# Designing a nanobody against an anti-sigma factor antagonist

The target is a bacterial anti-sigma factor antagonist from the Terrabacteria group, possibly one domain of a larger protein. The site is a largely helical surface that combines hydrophobic side chains, small glycines and polar groups.

Target sequence: MGLEVNMCIKQDTVFTRFKGELDEMSVTDIRAKLCEILRKYDVKNIVFNMRDLSFMDSTGIGMIIGRYNQVKEKCGKIILCDLNQNIEKIIVMSGLLKICTLRDSEASARWFLGL

Starting nanobody: EVQLVESGGGLVQAGGSLRLSCAASGSISNALVMGWYRQAPGKQRVVVASIFSLGLIMYSNSVKGRFTISRDNAKNTVYLQMNSLKPEDTAVYYCWLFETSGGEYWGQGTQVTVSS

Folding the sequences together gives this model.
Amino acid sequence: MGLEVNMCIKQDTVFTRFKGELDEMSVTDIRAKLCEILRKYDVKNIVFNMRDLSFMDSTGIGMIIGRYNQVKEKCGKIILCDLNQNIEKIIVMSGLLKICTLRDSEASARWFLGL
Amino acid sequence: EVQLVESGGGLVQAGGSLRLSCAASGSISNALVMGWYRQAPGKQRVVVASIFSLGLIMYSNSVKGRFTISRDNAKNTVYLQMNSLKPEDTAVYYCWLFETSGGEYWGQGTQVTVSS
């Protein structure tokens, strides 16, 4: 079971949509690409769409945490949206909501960011 | 600022055990997560175990059932108990801490070598 990722940049925000499993086997490429996008482009916000994310482990959480430092440096935000019940439990129990904002959907995330 | 110092590494035969300690120079009360990464020769640094502020504990699949992470807030210390060690566990083990304020800290690492 792998991971498919769709990324789209709109204004100062990169939308990252997951399908599959975000774990040790799949995280390296996403980390590298997001890190480059945040470094090279005028992007300060990340929206993670987790609708089709079936599994996330500590490497996935670490990837999100690592991006928080970059985003905070630019005074931007990390938005998590479309969480299913299992992913929501992980997000809540990990404490990620202390550094990320939760929205119901991409549409809600866009409204929150003024897009 | 937090400094992290690992100890407890060494040479051990396969099937043996080691306990790693990571002492923090200051309070870890603001830590969102503390954990252990490892880097084998010629490989990327990868997560081994994490313990989050709200109690969530996560392990990589390669160490589940063999390793146990714990923390002692009074001593500002995180531990990694490593049992049933395999040669594949040979690596430099790094302590890692991330604060909700955005601070990210790494130790200098401690070598673990498991001989067959």

Nothing here has been assayed: the structures and all effects on binding are a model's predictions. Numbering runs sequentially along each chain, without an antibody scheme. Every replacement is in the nanobody and is made on the reference, the best design so far. CDR1, CDR2 and CDR3 are the nanobody's three binding loops.

## Contacts around CDR2

Problem. What happens when Met58 to Ile in CDR2 is combined with Glu104 to His in CDR3?

Solution. The design ranks worse. Met58 lies against target Asp57 and Ser58, while Glu104 grazes target Asn69. The variant has no reliable placement on the target, so the loss cannot be pinned on either the branched isoleucine or the missing negative charge.

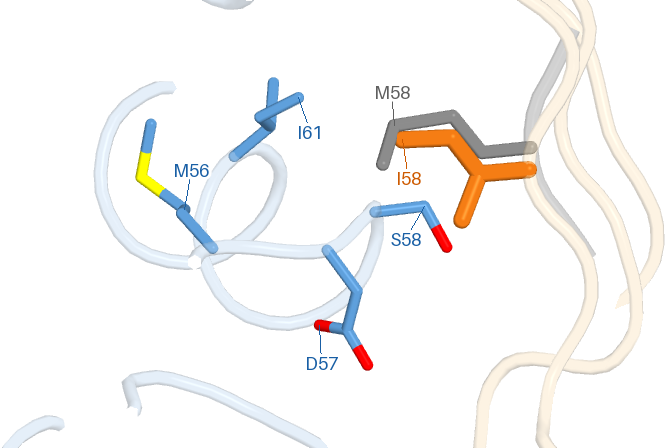
Met58 to Ile near target Asp57 and Ser58, with the old side chain gray, the new one orange and target residues blue. Dashes in these pictures mark polar contacts in a single prediction; the discussion ignores those that don't recur across predictions.

Problem. How does the design fare with Leu32 to Phe in CDR1, plus Phe52 to Tyr and Leu56 to Ile in CDR2?

Solution. Predicted affinity is lower. In the reference, Leu32 meets target Ile65 and Gly95, Phe52 meets target Ile61 and Ser94, and Leu56 meets target Met93 and Ser94. Reshaping three neighbouring contacts may spoil the fit, but the new binding geometry is too uncertain to tell.

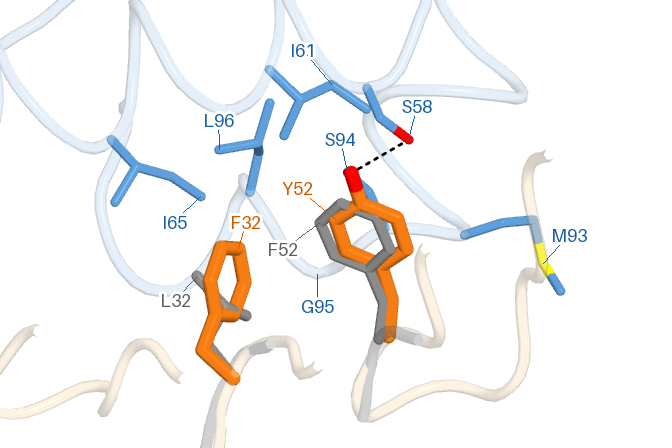
Leu32 to Phe and Phe52 to Tyr near target Ile61, Ile65, Ser94 and Gly95.

## CDR1 beside target Ile65

Problem. What does Leu32 to Trp do on its own?

Solution. It is predicted to weaken binding. Leucine rests on target Ile65 and Gly95, and the model cannot settle where the tryptophan variant sits. The larger ring may be hard to accommodate with these neighbouring binder residues.

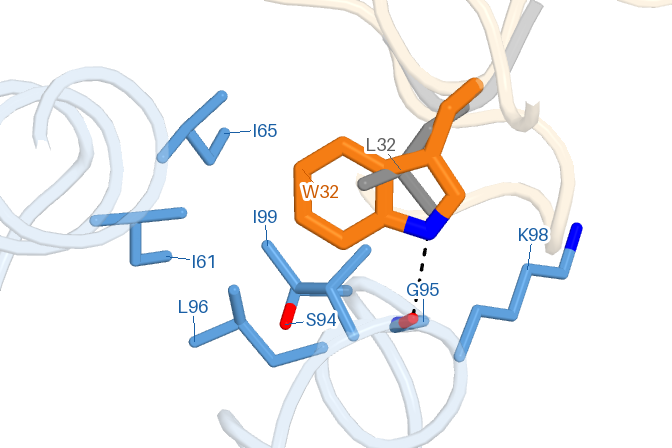
Leu32 to Trp near target Ile65, Gly95, Leu96 and Ile99.

Problem. What about Leu32 to Ile?

Solution. This design is inferior by the score and also lacks a dependable pose. Isoleucine is as large as leucine but branches closer to the backbone, which suggests that shape matters against target Ile65 and Gly95.

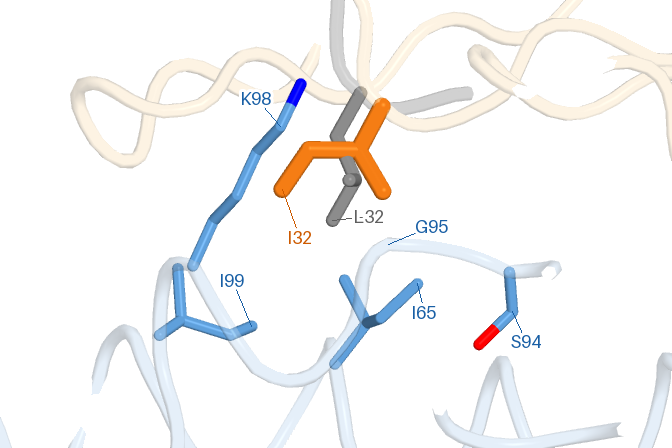
Leu32 to Ile near target Ile65 and Gly95.

Problem. One position along, what is the effect of Val33 to Ile?

Solution. It is predicted to be tolerated, ranking about level with the reference. The extra carbon turns a glancing touch on target Ile65 into proper packing, but without a clear gain, so the reference keeps valine.

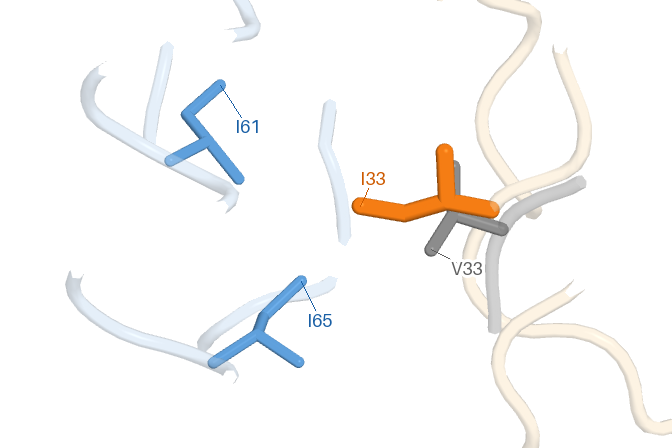
Val33 to Ile beside target Ile61 and Ile65.

## The three loops across the helical face

Problem. How do Phe52 to Asp, Phe98 to Met and Glu104 to Met act together?

Solution. They are predicted to be damaging. The design gives up the Phe52 ring on target Ile61 and Ser94, the Phe98 ring on target Ile65, Tyr68 and Asn69, and the glutamate near that asparagine. Placing a charge beside Ile61 is a plausible cost, though no trustworthy pose confirms it.

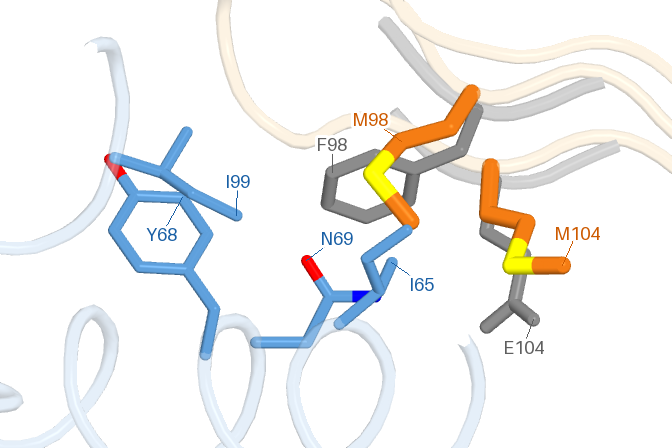
Phe98 to Met and Glu104 to Met, laid onto the reference pose near target Ile65, Tyr68 and Asn69.

Problem. What follows from Leu56 to Val in CDR2?

Solution. The design ranks worse. Leucine reaches target Met93 and Ser94, and the shorter valine may not. That remains an inference, because the variant's position is unresolved.

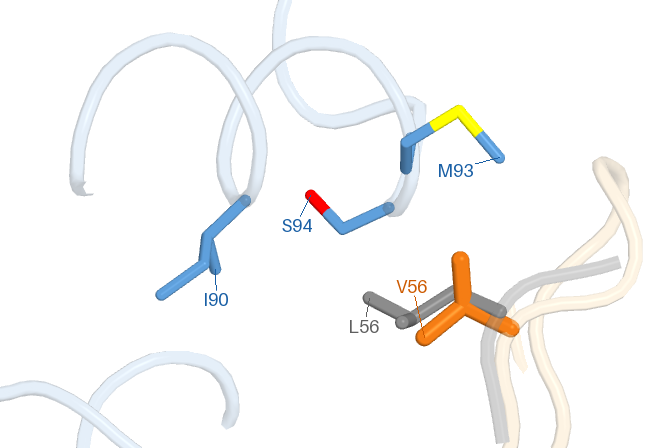
Leu56 to Val near target Met93 and Ser94.

Problem. What happens when Leu32 to Trp, Val33 to Ile and Phe98 to Ile are made at once?

Solution. The combination is predicted to strengthen binding and becomes the reference. The nanobody shifts, and Trp32 covers target Ile65, Gly95, Leu96 and Ile99 while hydrogen bonding to the backbone of target Ser94. Ile33 packs on target Ile65, whereas Ile98 only brushes that residue and Gly62. Binder Tyr37 gains a hydrogen bond to target Thr59, and the Ser101 backbone gains one to target Asn69.

Neither CDR1 replacement helps alone. Shrinking binder residue 98 may permit a pose that suits tryptophan, but no design isolates that effect.

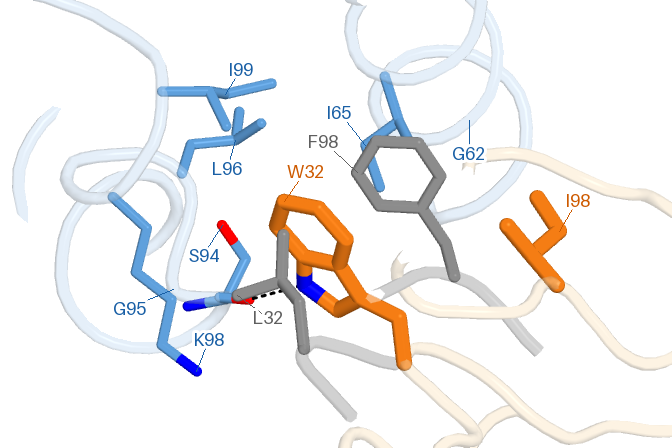
Leu32 to Trp and Phe98 to Ile near target Gly62, Ile65, Gly95, Leu96 and Ile99.

Problem. How does CDR1 respond to Asn30 to Asp, Trp32 to Leu and Ile33 to Val?

Solution. Predicted affinity falls, and no convincing pose emerges. Asn30 has no lasting target contact, while the other two replacements remove the indole's broad coverage and shorten the side chain on target Ile65. Binder Ile98 therefore does not seem sufficient, although the added charge clouds the comparison.

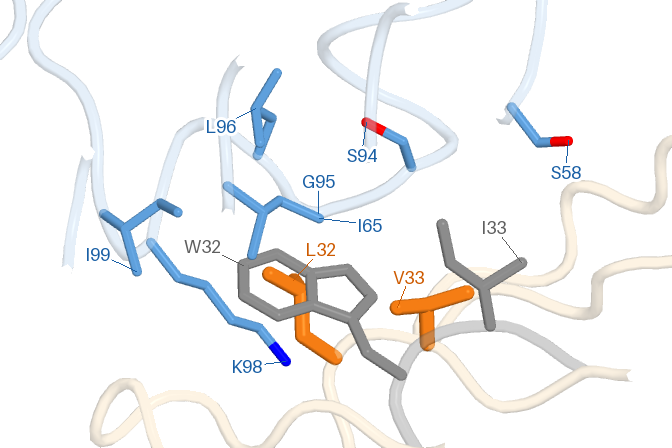
Trp32 to Leu and Ile33 to Val near target Ile65, Ser94 and Gly95.

Problem. What does Thr100 to Ile do in CDR3?

Solution. The rank is essentially unchanged, and the reference stands. Threonine makes no consistent contact in this pose, and isoleucine merely skims target Lys98, apparently burying too little surface to matter.

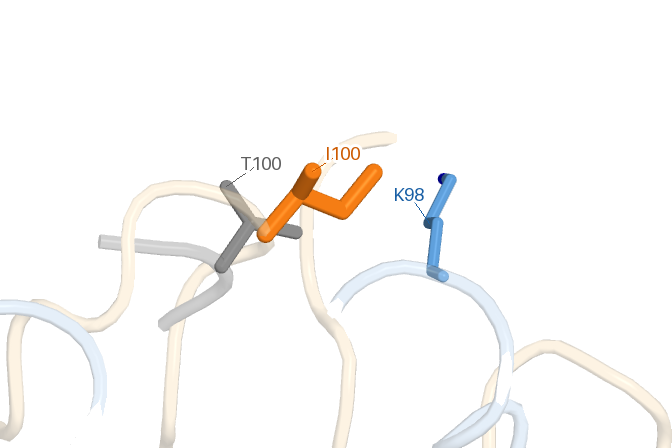
Thr100 to Ile beside target Lys98.

Problem. What is the result of Trp32 to Asn with Phe52 to Tyr?

Solution. The design ranks far worse and cannot be placed reliably. Asparagine can donate a hydrogen bond but cannot match tryptophan's hydrophobic coverage. Tyrosine adds a hydroxyl to a ring that lies against target Ser58, Ile61 and Ser94. Either could contribute.

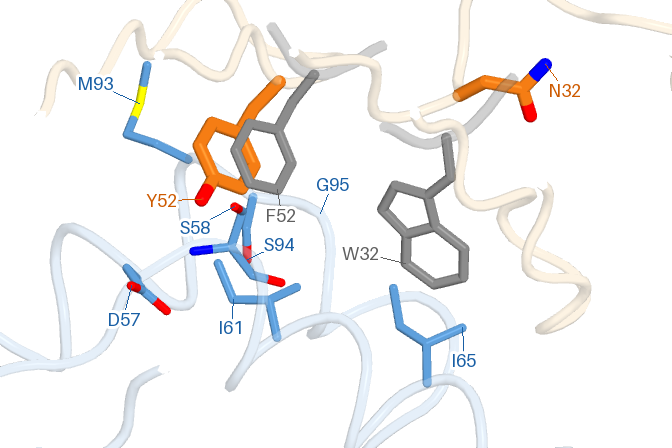
Trp32 to Asn and Phe52 to Tyr near target Ile61, Ile65, Ser94 and Gly95.

## The Met93 patch and the CDR3 loop

Problem. How do Leu56 to Phe in CDR2 and Gly103 to Val in CDR3 compare with the reference?

Solution. The pair is superior by the score, and both are carried forward. Phe56 rests on target Met93, where leucine also reached Ser94, and binder Ile98 now packs on target Gly62. Residue 103 has no regular target contact before or after. An aromatic ring suits methionine and valine may stiffen the loop, but their contributions are not separated.

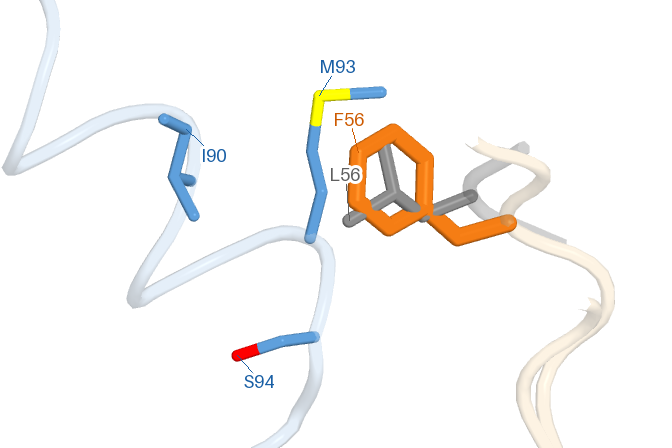
Leu56 to Phe near target Met93 and Ser94.

Problem. What comes of Phe56 to Leu with Ser101 to Arg?

Solution. The pair is predicted to weaken binding. Leucine touches both target Met93 and Ser94, and Arg101 keeps the backbone hydrogen bond to target Asn69. The contacts alone do not explain the decline.

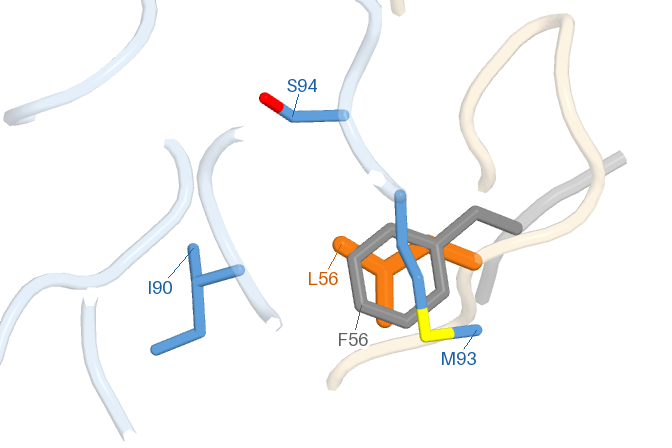
Phe56 to Leu near target Met93 and Ser94.

Problem. Within CDR3, what do Ile98 to His and Gly102 to Tyr do?

Solution. They are predicted to be severely damaging. Histidine keeps isoleucine's contacts with target Gly62 and Ile65, and tyrosine packs on target Ile65, Tyr68 and Asn69, where glycine only skirted Ile65 and Gly66. Burying a polar ring or losing glycine's backbone freedom may outweigh the added contact.

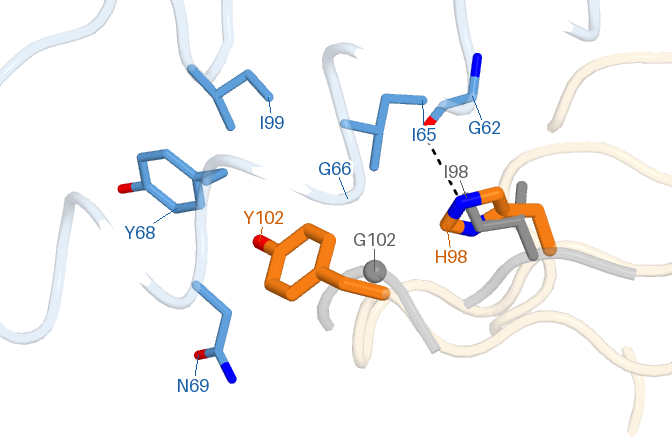
Ile98 to His and Gly102 to Tyr near target Gly62, Ile65, Tyr68 and Asn69.

Problem. How does the design fare with Ile33 to Ser, Ser50 to Thr and Phe56 to Ile?

Solution. Predicted affinity is much lower. The replacements disturb Ile33 on target Ile61 and Ile65, the Ser50 hydrogen bond to target Ser58, and Phe56 on target Met93. Serine seems a poor partner for two isoleucines, but without a credible pose the cause stays open.

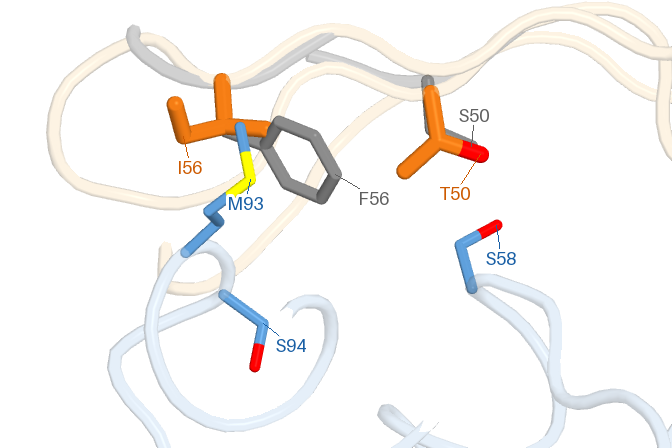
Ser50 to Thr and Phe56 to Ile, laid onto the reference pose near target Ser58, Met93 and Ser94.

Problem. What is the effect of Leu54 to Asn in CDR2?

Solution. It is predicted to be advantageous and enters the reference. Leucine has no persistent contact in this pose, whereas asparagine hydrogen bonds to the backbone of target Met93. Binder Phe56 also gains packing on target Ser94. The amide probably helps by pairing with an accessible backbone group that leucine cannot satisfy.

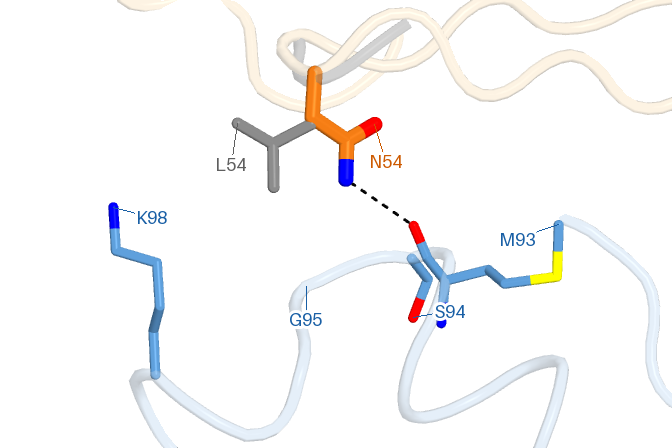
Leu54 to Asn near target Met93, Ser94 and Gly95.

Problem. What happens with Phe56 to Leu and Ser101 to Ile?

Solution. The design is far inferior by the score. Leucine keeps the contacts with target Met93 and Ser94, but Ile101 loses the backbone hydrogen bond to target Asn69 and only grazes that residue and Tyr68. Binder Val46 gains contact with target Glu24, while binder Gln44 leaves target Met25. The branched isoleucine may distort CDR3, though the lost ring could matter too.

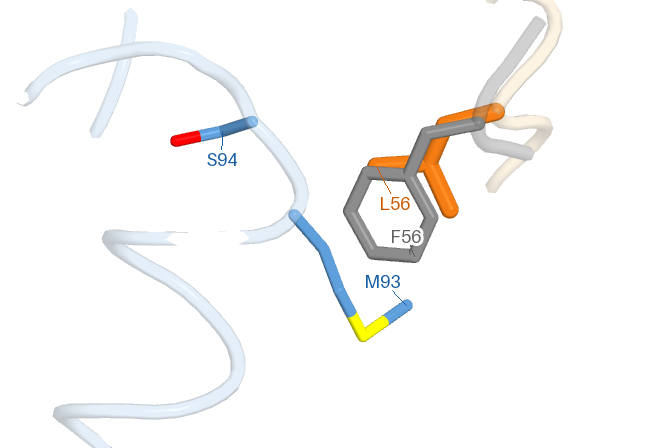
Phe56 to Leu beside target Met93 and Ser94.

## The loops around target Ile61 and Ile65

Problem. What does Gly102 to Arg do in CDR3?

Solution. It is predicted to weaken binding greatly. Where glycine lightly touched target Ile65 and Gly66, arginine packs on target Tyr68 and hydrogen bonds to the backbone of target Lys98. The nanobody moves, gaining framework contacts with target Glu24, Thr28 and Arg31. However, Trp32 loses target Ile65, and Ile33 loses both target Ile61 and Ile65. The new peripheral contacts appear not to repay the lost central packing.

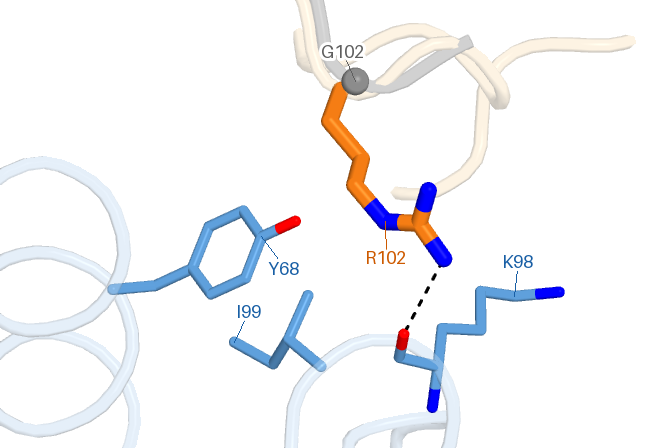
Gly102 to Arg near target Tyr68, Lys98 and Ile99, with the old binder laid onto the new pose.

Problem. What follows from Ile33 to Trp with Ser50 to His?

Solution. The design ranks far worse. The pose shifts, and Trp33 takes over the hydrophobic patch and the bond to the target Ser94 backbone, while Trp32 loses that bond and its contacts with target Ile65 and Gly95. His50 keeps the hydrogen bond to target Ser58 and adds packing on target Ile61. Binder Val47 and Asn61 also gain contacts. The second tryptophan seems to displace the first instead of adding to it.

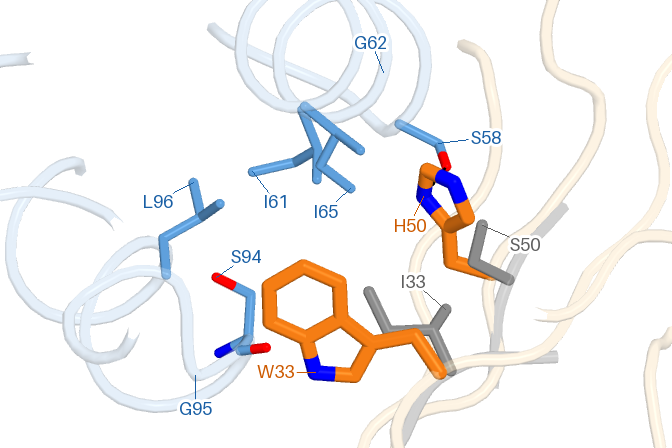
Ile33 to Trp and Ser50 to His near target Ser58, Ile61, Ile65 and Gly95, with the old binder laid onto the new pose.

## The interface as a whole

The best design carries Leu32 to Trp, Val33 to Ile, Leu54 to Asn, Leu56 to Phe, Phe98 to Ile and Gly103 to Val. It ranks far better than the start, with moderate confidence in its predicted interface.

Final nanobody: EVQLVESGGGLVQAGGSLRLSCAASGSISNAWIMGWYRQAPGKQRVVVASIFSNGFIMYSNSVKGRFTISRDNAKNTVYLQMNSLKPEDTAVYYCWLIETSGVEYWGQGTQVTVSS

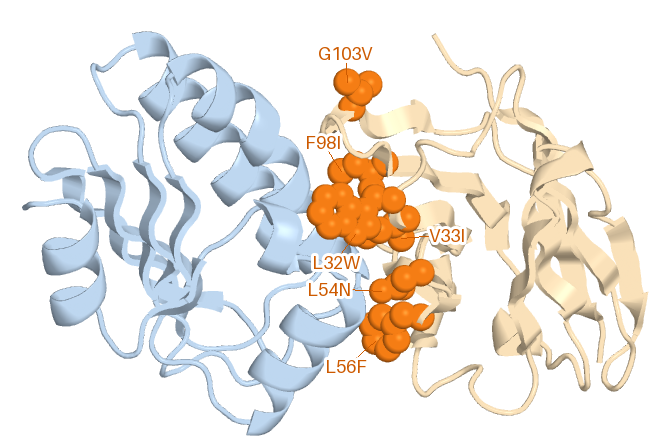
The final complex, with the target pale blue, the binder pale orange and side chains that differ from the start as orange spheres.

The predictions favor a hydrophobic centre around target Ile65. Binder Trp32 covers the adjoining patch and bonds to the target Ser94 backbone, but helps only in the company of the medium-sized aliphatic Ile33 and Ile98. In CDR2, they favor phenylalanines at 52 and 56, against target Ile61 and Met93 respectively, although neither is tested alone, and an amide at 54 for the Met93 backbone.

Polar contacts surround this centre in the model. Binder Tyr37, Ser50 and the Ser101 backbone hydrogen bond to target Thr59, Ser58 and Asn69, respectively. Binder Arg45 and Glu104 form salt bridges with target Glu24 and Arg31.

The predictions argue for keeping binder Gly102 and Ser101 small, and against polar replacements in the centre or a second tryptophan at 33. Above all, they disfavor added bulk that wins new contacts by pulling CDR1 off its place on target Ile65.